The surface this binder covers runs across helices, a short strand and several loops of a CopG family ribbon-helix-helix protein from a Caldilineaceae bacterium. One helix offers a mostly hydrophobic face with a lysine at its edge, while other stretches mix arginines with leucines.

The target sequence: MVEELEQVAAAQNTSREELLNKAVSQFLYKVALEKMKAETAAYERMHAQLITEHLGEHVAIHNGQMVDHDSDLVALRKRIRQRFGRMPILLREVTLERVLPELLIRRPKLISTSYETTV

The starting design, a 72-residue minibinder: EDEIYEYYFYTDEALVRLTVQYNPDEGVWEVLVTEYYYDDDGEPDPDDFAYNYYEFPSPDGSIPFELLLLLQ

Computed backbone of the complex, before any changes:
């Protein structure tokens, strides 16, 4: 194992420590990804109830359930970090649309605002 | 492809990390967004972060136009 790490580190022009840090980070990222996929699916399953009770609020979804909500994302974010530490928790705004792929296309207005800044 | 791609950029509020991969079993590109919000010194705070998640349908594995726009 150690010899394998050193061979890979040498092939990548890096140290064993950097290789281990990257491997652990990638694993933790994959854990976060899989959890966020599951929490997003849970949000979608409970969406009808969420729009009746929390439309326009932000909700925190953990292990398939809403565990907190707030109209103020900053306040919600801080409470979630205090309560759950670094655990991946979905923080999602409750909107009328269940899935929002079209919102990612709205980038042009953000770019235009930055470019249109008067100097 | 089976690889994970990472992109980083700064916004007014946070350092944003996009992690992108194709899921052939579901026919989607999966994007995890991680935002690290700035501390009082203007540096990304590793303890003040948030996740978001998006899928982009692609049955044939090509990169959809919408995802290309996000990655620019």
């Amino acid at each position: 194992m150690v010899e394998e790490l050193e061979q890979v580190a040498a092939a990548q022009n890096t140290s064993r420590e950097e290789l281990l840090n990257k491997a652990v980070s990638q694993f933790l990222y994959k854990v976060a990804l899989e959890k966020m996929k599951a929490e997003t699916a849970a949000y979608e399953r409970m969406h009808a109830q969420l729009i009746t009770e929390h439309l326009g609020e932000h909700v925190a979804i953990h292990n398939g359930q809403m565990v907190d909500h707030d109209s103020d994302l900053v306040a919600l974010r801080k409470r979630i970090r205090q309560r759950f530490g670094r655990m991946p928790i979905l923080l999602r705004e409750v909107t009328l649309e269940r899935v929002l792929p079209e919102l990612l296309i709205r980038r042009p207005k953000l770019i235009s605002t930055s470019y249109e800044t008067t100097v | 492809e089976d690889e994970i791609y990472e992109y980083y950029f700064y916004t007014d509020e946070a350092l944003v990390r996009l992690t992108v991969q194709y899921n052939p079993d579901e026919g989607v590109w999966e994007v995890l967004v991680t935002e690290y919000y700035y501390d009082d010194d203007g540096e990304p705070d590793p303890d003040d972060f948030a996740y978001n998640y998006y899928e982009f349908p692609s049955p044939d594995g090509s990169i959809p136009f919408e995802l290309l726009l996000l990655l620019q």

Every structure and outcome here is computed, and nothing is measured in a lab. The binder meets the target mainly through its strands and loops. Each step makes one or more changes to the current lead, meaning the best binder design so far, and is compared with it.

## Step 1: Gln21, Glu55 and Phe56

How does a variant with glutamine 21 to lysine, glutamate 55 to aspartate and phenylalanine 56 to arginine compare with the start? It is predicted to bind far worse. In the starting design, Gln21 rests against target Leu33, Glu55 grazes target Lys37, and Phe56 has no steady partner. The variant cannot be placed reliably. Added positive charge may be unwelcome on this basic surface, but no single change can be blamed.

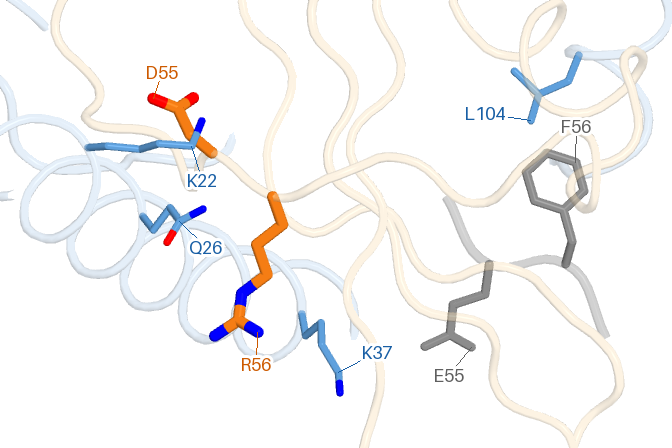
Glutamate 55 to aspartate and phenylalanine 56 to arginine on the earlier pose, with old side chains in gray, new ones in orange and target residues, including Lys37 and Leu104, in blue. Here and below, any dashes link polar atoms that lie close in one sampled model; a bond that most other predictions lack is treated as absent in the text.

## Step 2: Glu26, Tyr37 and Tyr51

Which way does binding move with glutamate 26 to glutamine, tyrosine 37 to leucine and tyrosine 51 to alanine? Sharply downward, as modelled. Position 26 trades its salt bridge with target Lys37 for a hydrogen bond, and binder Leu37 still meets target Arg77. On the fourth strand, Tyr51 lies against target Ala32, Met36 and Pro88, whereas alanine only skims the surface. Losing that ring is a plausible cause, though it is not isolated here.

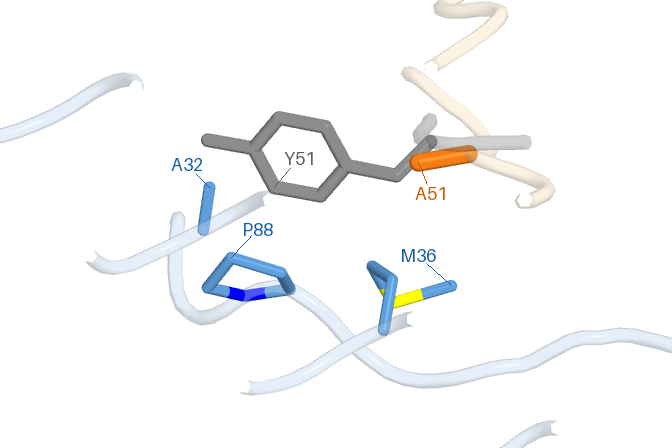
Tyrosine 51 to alanine beside target Ala32, Met36 and Pro88.

## Step 3: Leu32, Ala50 and Tyr51

Do leucine 32 to isoleucine, alanine 50 to arginine and tyrosine 51 to aspartate reduce affinity? Yes, predicted affinity falls steeply, and no dependable pose emerges. Leu32, on the binder's third strand, normally nestles among target Tyr29, Ala32, Leu33 and Met36. Isoleucine branches differently, aspartate brings charge to a hydrophobic patch, and Arg50 would sit near target Arg77. Any of these could hurt.

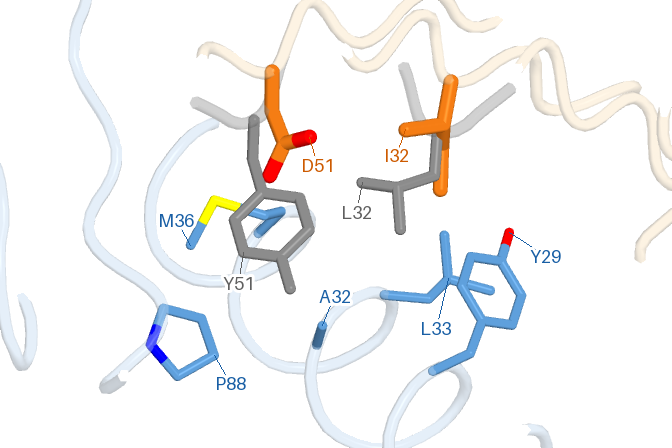
Tyrosine 51 to aspartate and leucine 32 to isoleucine on the earlier pose, near target Tyr29, Leu33, Met36 and Pro88.

## Step 4: Phe49

Is phenylalanine 49 to arginine a help or a liability? It improves predicted binding, and the variant becomes the current lead. Phe49, on the fourth strand, leans on target Arg81 and Arg86; arginine keeps only Arg86, bringing like charges close. Elsewhere, binder Tyr54 gains target Leu103, while binder Pro46 and Gln72 lose backbone hydrogen bonds. These contacts do not readily explain the gain.

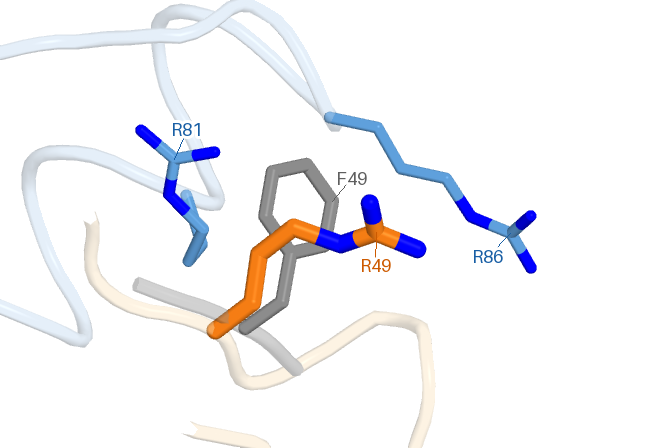
Phenylalanine 49 to arginine beside target Arg81 and Arg86.

## Step 5: Glu35, Asp48 and Leu70

What happens with glutamate 35 to proline, aspartate 48 to methionine and leucine 70 to valine? Computed binding drops heavily, leaving no trustworthy pose. Methionine cannot keep Asp48's salt bridge with target Arg77, and valine shortens a helix side chain that touches target Leu103. Proline, lacking a backbone NH, may also disrupt the third strand.

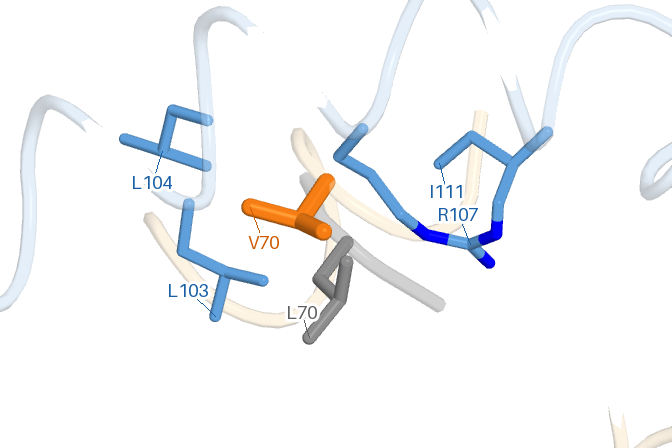
Leucine 70 to valine on the earlier pose, near target Leu103 and Leu104.

## Step 6: Leu32, Asp47 and Ala50

Would leucine 32 to glycine, aspartate 47 to serine and alanine 50 to tryptophan beat the current lead? Probably not; the variant is predicted to fall far short. Glycine gives up leucine's hold on the target helix, serine loses the salt bridge with target Arg86, and the binder shifts. Trp50 settles against target Leu91, apparently too little compensation.

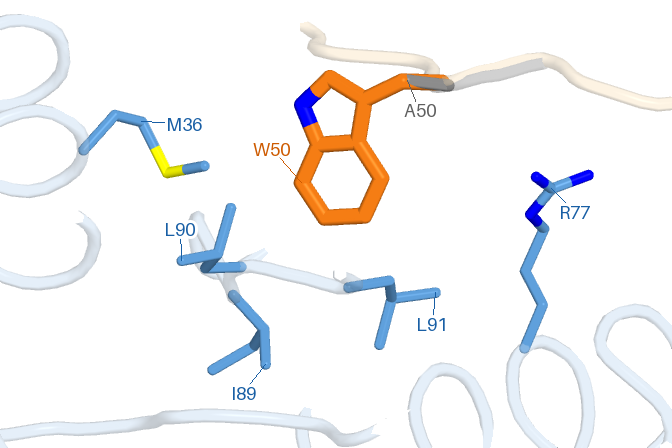
Alanine 50 to tryptophan near target Ile89, Leu90 and Leu91, with the old binder laid onto the new pose.

## Step 7: Tyr51, Tyr54 and Leu70

How does binding fare after tyrosine 51 to glutamine, tyrosine 54 to tryptophan and leucine 70 to valine? Much worse, by prediction, with the binder's placement uncertain. Glutamine removes the ring that covers target Met36 and Pro88, while the other two changes reshape side chains touching target Leu103. The harm could come from either patch.

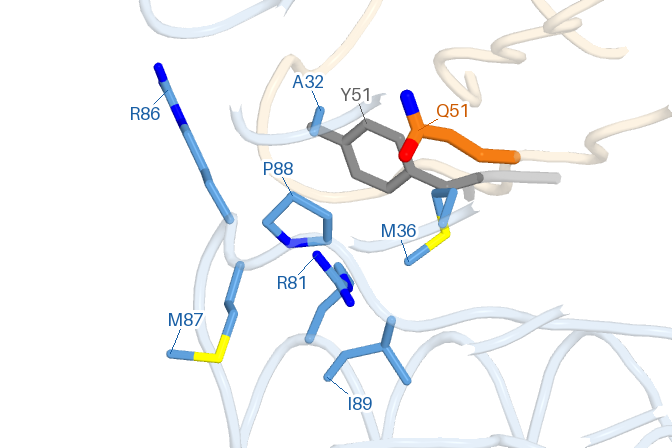
Tyrosine 51 to glutamine on the earlier pose, near target Met36, Arg86 and Pro88.

## Step 8: Glu35

Does glutamate 35 to serine lower affinity? Yes, predicted affinity plunges, and no convincing pose remains. Glu35 has no lasting partner on the target in the current lead, so contacts do not explain this. Its negative charge may help attract the arginine-rich target, or the residue may support the binder's own sheet.

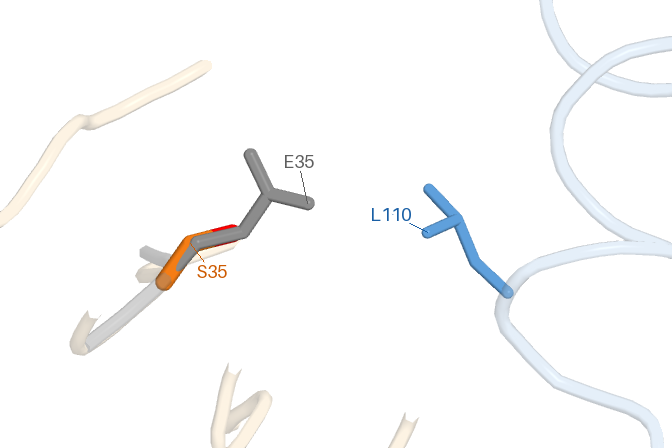
Glutamate 35 to serine on the earlier pose, near target Leu110.

## Step 9: Leu32

Does leucine 32 to arginine help binding or hinder it? It is a severe liability in the prediction, and the binder finds no reliable position. Leucine fits against target Tyr29, Ala32, Leu33 and Met36. A long, charged side chain probably suits that oily face poorly, especially with target Lys37 nearby.

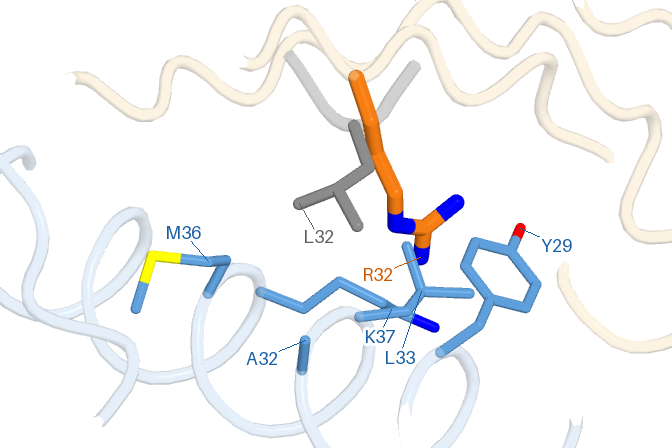
Leucine 32 to arginine on the earlier pose, near target Tyr29, Ala32, Leu33, Met36 and Lys37.

## Step 10: Glu30, Glu35 and Tyr51

What follows from glutamate 30 to lysine, glutamate 35 to lysine and tyrosine 51 to valine? Modelled binding decreases greatly, without a credible pose. Glu30 forms a salt bridge with target Lys37, so reversing its charge could turn attraction into repulsion. The variant also alters the sensitive position 35 and removes the ring at 51, leaving several possible causes.

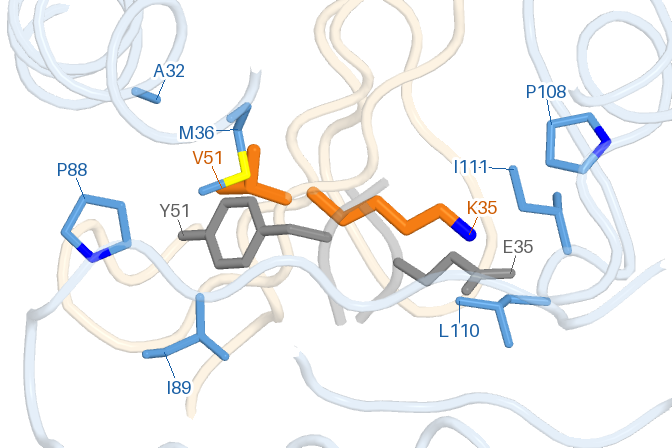
Tyrosine 51 to valine and glutamate 35 to lysine, with target Met36, Pro88 and Leu110.

## Step 11: Pro46, Asp48 and Arg49

Could proline 46 to tyrosine, aspartate 48 to tyrosine and arginine 49 to aspartate outdo the current lead? Probably not; expected binding is far weaker. Tyr46 only brushes target Arg86, where proline sits snugly, and position 48 swaps its salt bridge with target Arg77 for contact with target Arg81. In a shifted pose, Asp49 pairs with target Arg81 and binder Glu35 with target Arg106. New salt bridges are no guarantee of a better design.

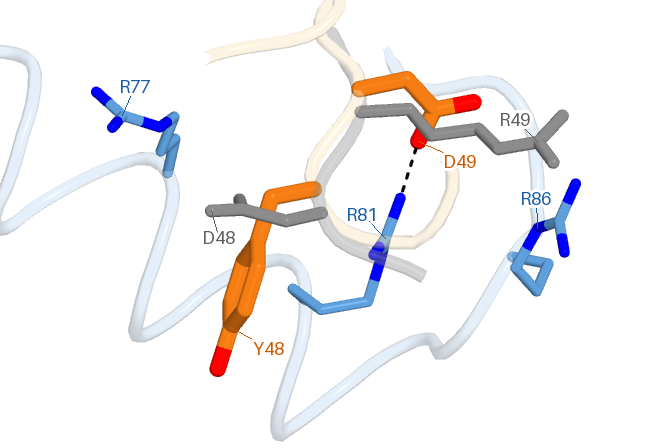
Arginine 49 to aspartate and aspartate 48 to tyrosine beside target Arg77, Arg81 and Arg86.

## Step 12: Tyr51

Would tyrosine 51 to tryptophan tighten or loosen the binder's hold? Neither: predicted binding is about the same, so tyrosine stays. Tryptophan keeps target Met36 and Pro88 and reaches target Arg81, Arg86 and Met87, while binder Arg49 stops leaning on Arg86. The site seems to accept another large aromatic without rewarding the extra reach.

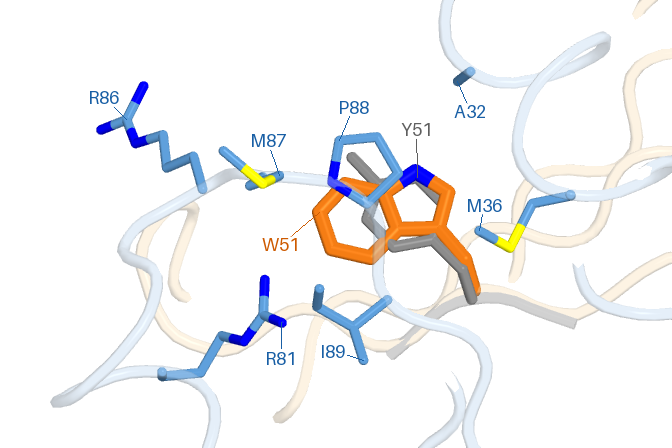
Tyrosine 51 to tryptophan among target Met36, Arg81, Arg86, Met87 and Pro88.

## Step 13: Phe9, Glu35 and Arg49

In which direction do phenylalanine 9 to lysine, glutamate 35 to aspartate and arginine 49 to glutamate take binding? Downward, as computed. Lys9 loses phenylalanine's glancing contact with target Arg107 and Ile111. Yet Asp35 forms a salt bridge with target Arg106, and Glu49 another with target Arg81, so the contacts leave the decline largely unexplained.

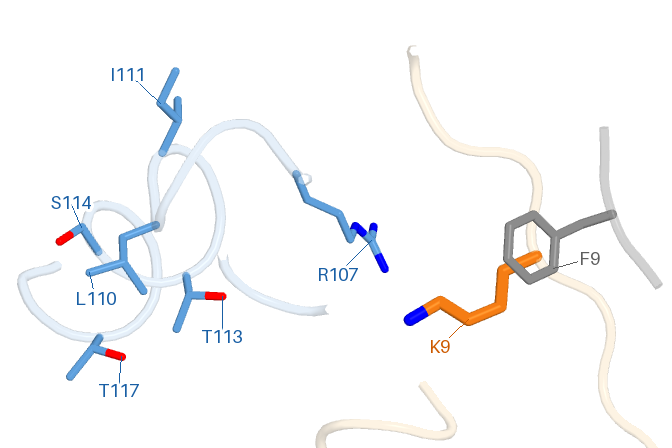
Phenylalanine 9 to lysine near target Arg107, Leu110 and Ile111.

## Step 14: Phe9, Thr19 and Glu66

Do phenylalanine 9 to histidine, threonine 19 to glutamate and glutamate 66 to serine reduce affinity? No, predicted affinity rises, and all three join Arg49 in the current lead. On the first strand, His9 settles against target Leu110, where phenylalanine only grazes nearby residues. Glu19 keeps threonine's contact with target Tyr29, and Ser66 gives up a faint touch on target Leu104. Closer packing at position 9 may contribute, but the credit belongs to the set.

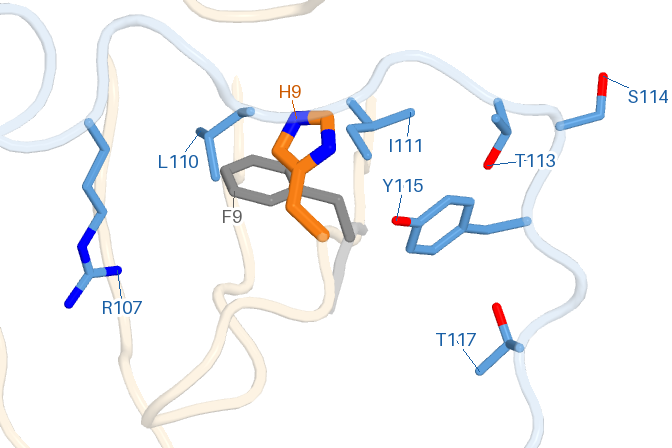
Phenylalanine 9 to histidine near target Arg107, Leu110 and Tyr115.

## Step 15: Tyr7, Arg49 and Tyr53

Are tyrosine 7 to phenylalanine, arginine 49 to tyrosine and tyrosine 53 to phenylalanine an asset or a liability? A large liability, the prediction says. Position 7 has no steady partner either way, and Phe53 preserves the packing against target Leu33, Met36, Lys37 and Thr40. Tyr49, however, only skims target Arg77 and Arg86, the pose moves, and binder Tyr51 loses its hydrogen bond to Arg86's backbone. A looser fit there may be responsible.

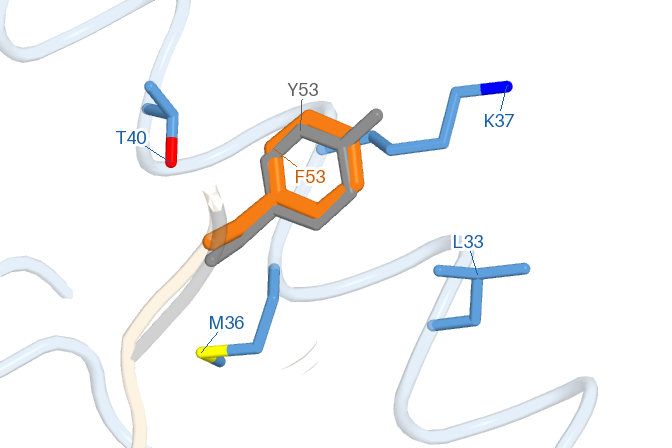
Tyrosine 53 to phenylalanine beside target Leu33, Met36, Lys37 and Thr40.

## Step 16: Glu1

What does glutamate 1 to glutamine do to binding? Modelled binding stays about level, and the change is not kept. Neither side chain steadily touches the target from this end of the chain. A salt bridge appears between binder Asp12 and target Lys109, without evident benefit.

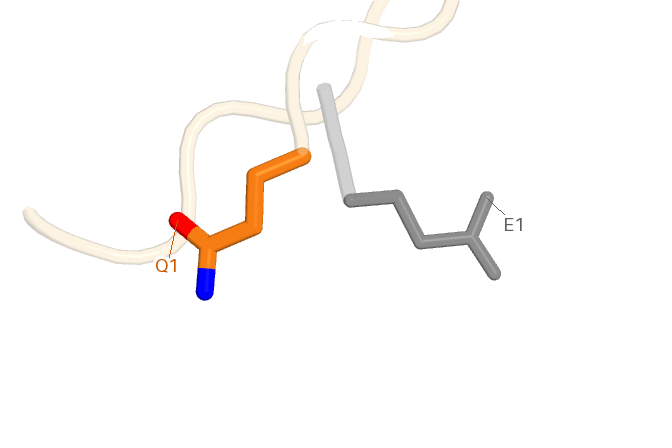
Glutamate 1 to glutamine, with no target residue close enough to draw.

## Step 17: Asp48

Would aspartate 48 to tyrosine beat the current lead? Probably not; it is predicted to bind less well. Tyrosine lies against target Arg77 and Lys78 but sacrifices the salt bridge with Arg77. New contacts from binder Glu3, Tyr5 and His9 do not make up the difference, suggesting that charge serves this loop position better than bulk.

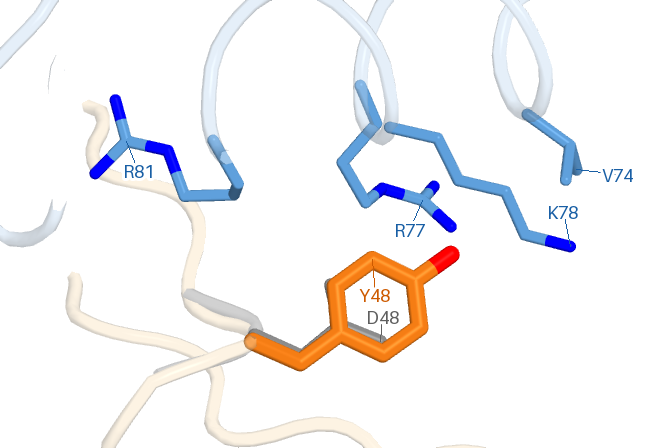
Aspartate 48 to tyrosine beside target Val74, Arg77, Lys78 and Arg81.

## What the target wants

The best design overall comes from step 14 and is predicted to bind far better than the start, with a confidently modelled interface. It carries phenylalanine 9 to histidine, threonine 19 to glutamate, phenylalanine 49 to arginine and glutamate 66 to serine.

Its sequence: EDEIYEYYHYTDEALVRLEVQYNPDEGVWEVLVTEYYYDDDGEPDPDDRAYNYYEFPSPDGSIPFSLLLLLQ

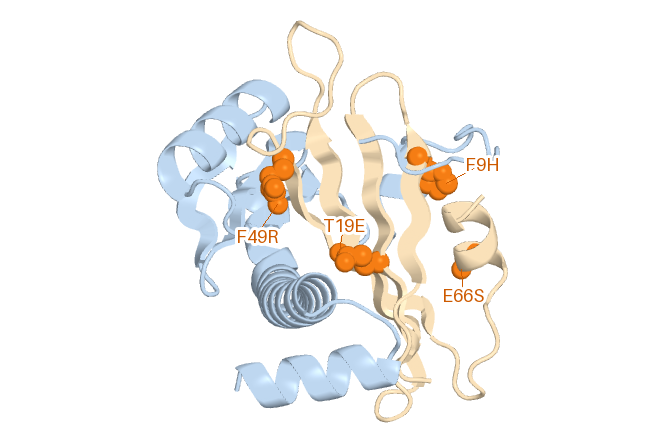
The whole final complex, with the target in pale blue, the binder in pale orange and side chains that differ from the start as orange spheres.

The predictions favor a hydrophobic center on the binder's sheet. Leu32 and the ring at 53 cover the target helix around Leu33 and Met36, while a large aromatic at 51, tyrosine or tryptophan, spans target Met36 and Pro88. Binder Tyr54 and Leu70 add packing against target Leu103.

Around that center, they favor acidic side chains facing the target's positive charges: binder Glu26 and Glu30 with target Lys37, Asp47 with target Arg86, Asp48 with target Arg77, and Glu35, which reaches target Arg107 in the final model. Single changes support Glu35 and Asp48 most directly. Charge matching has an exception at 49, where arginine beats phenylalanine despite neighboring target Arg86. His9, Glu19 and Ser66 are favored as a group.

The predictions argue against putting charge into the hydrophobic center or stripping away those acidic side chains. Shrinking position 32 or 51 also looks unwise, although that evidence comes only from combined changes.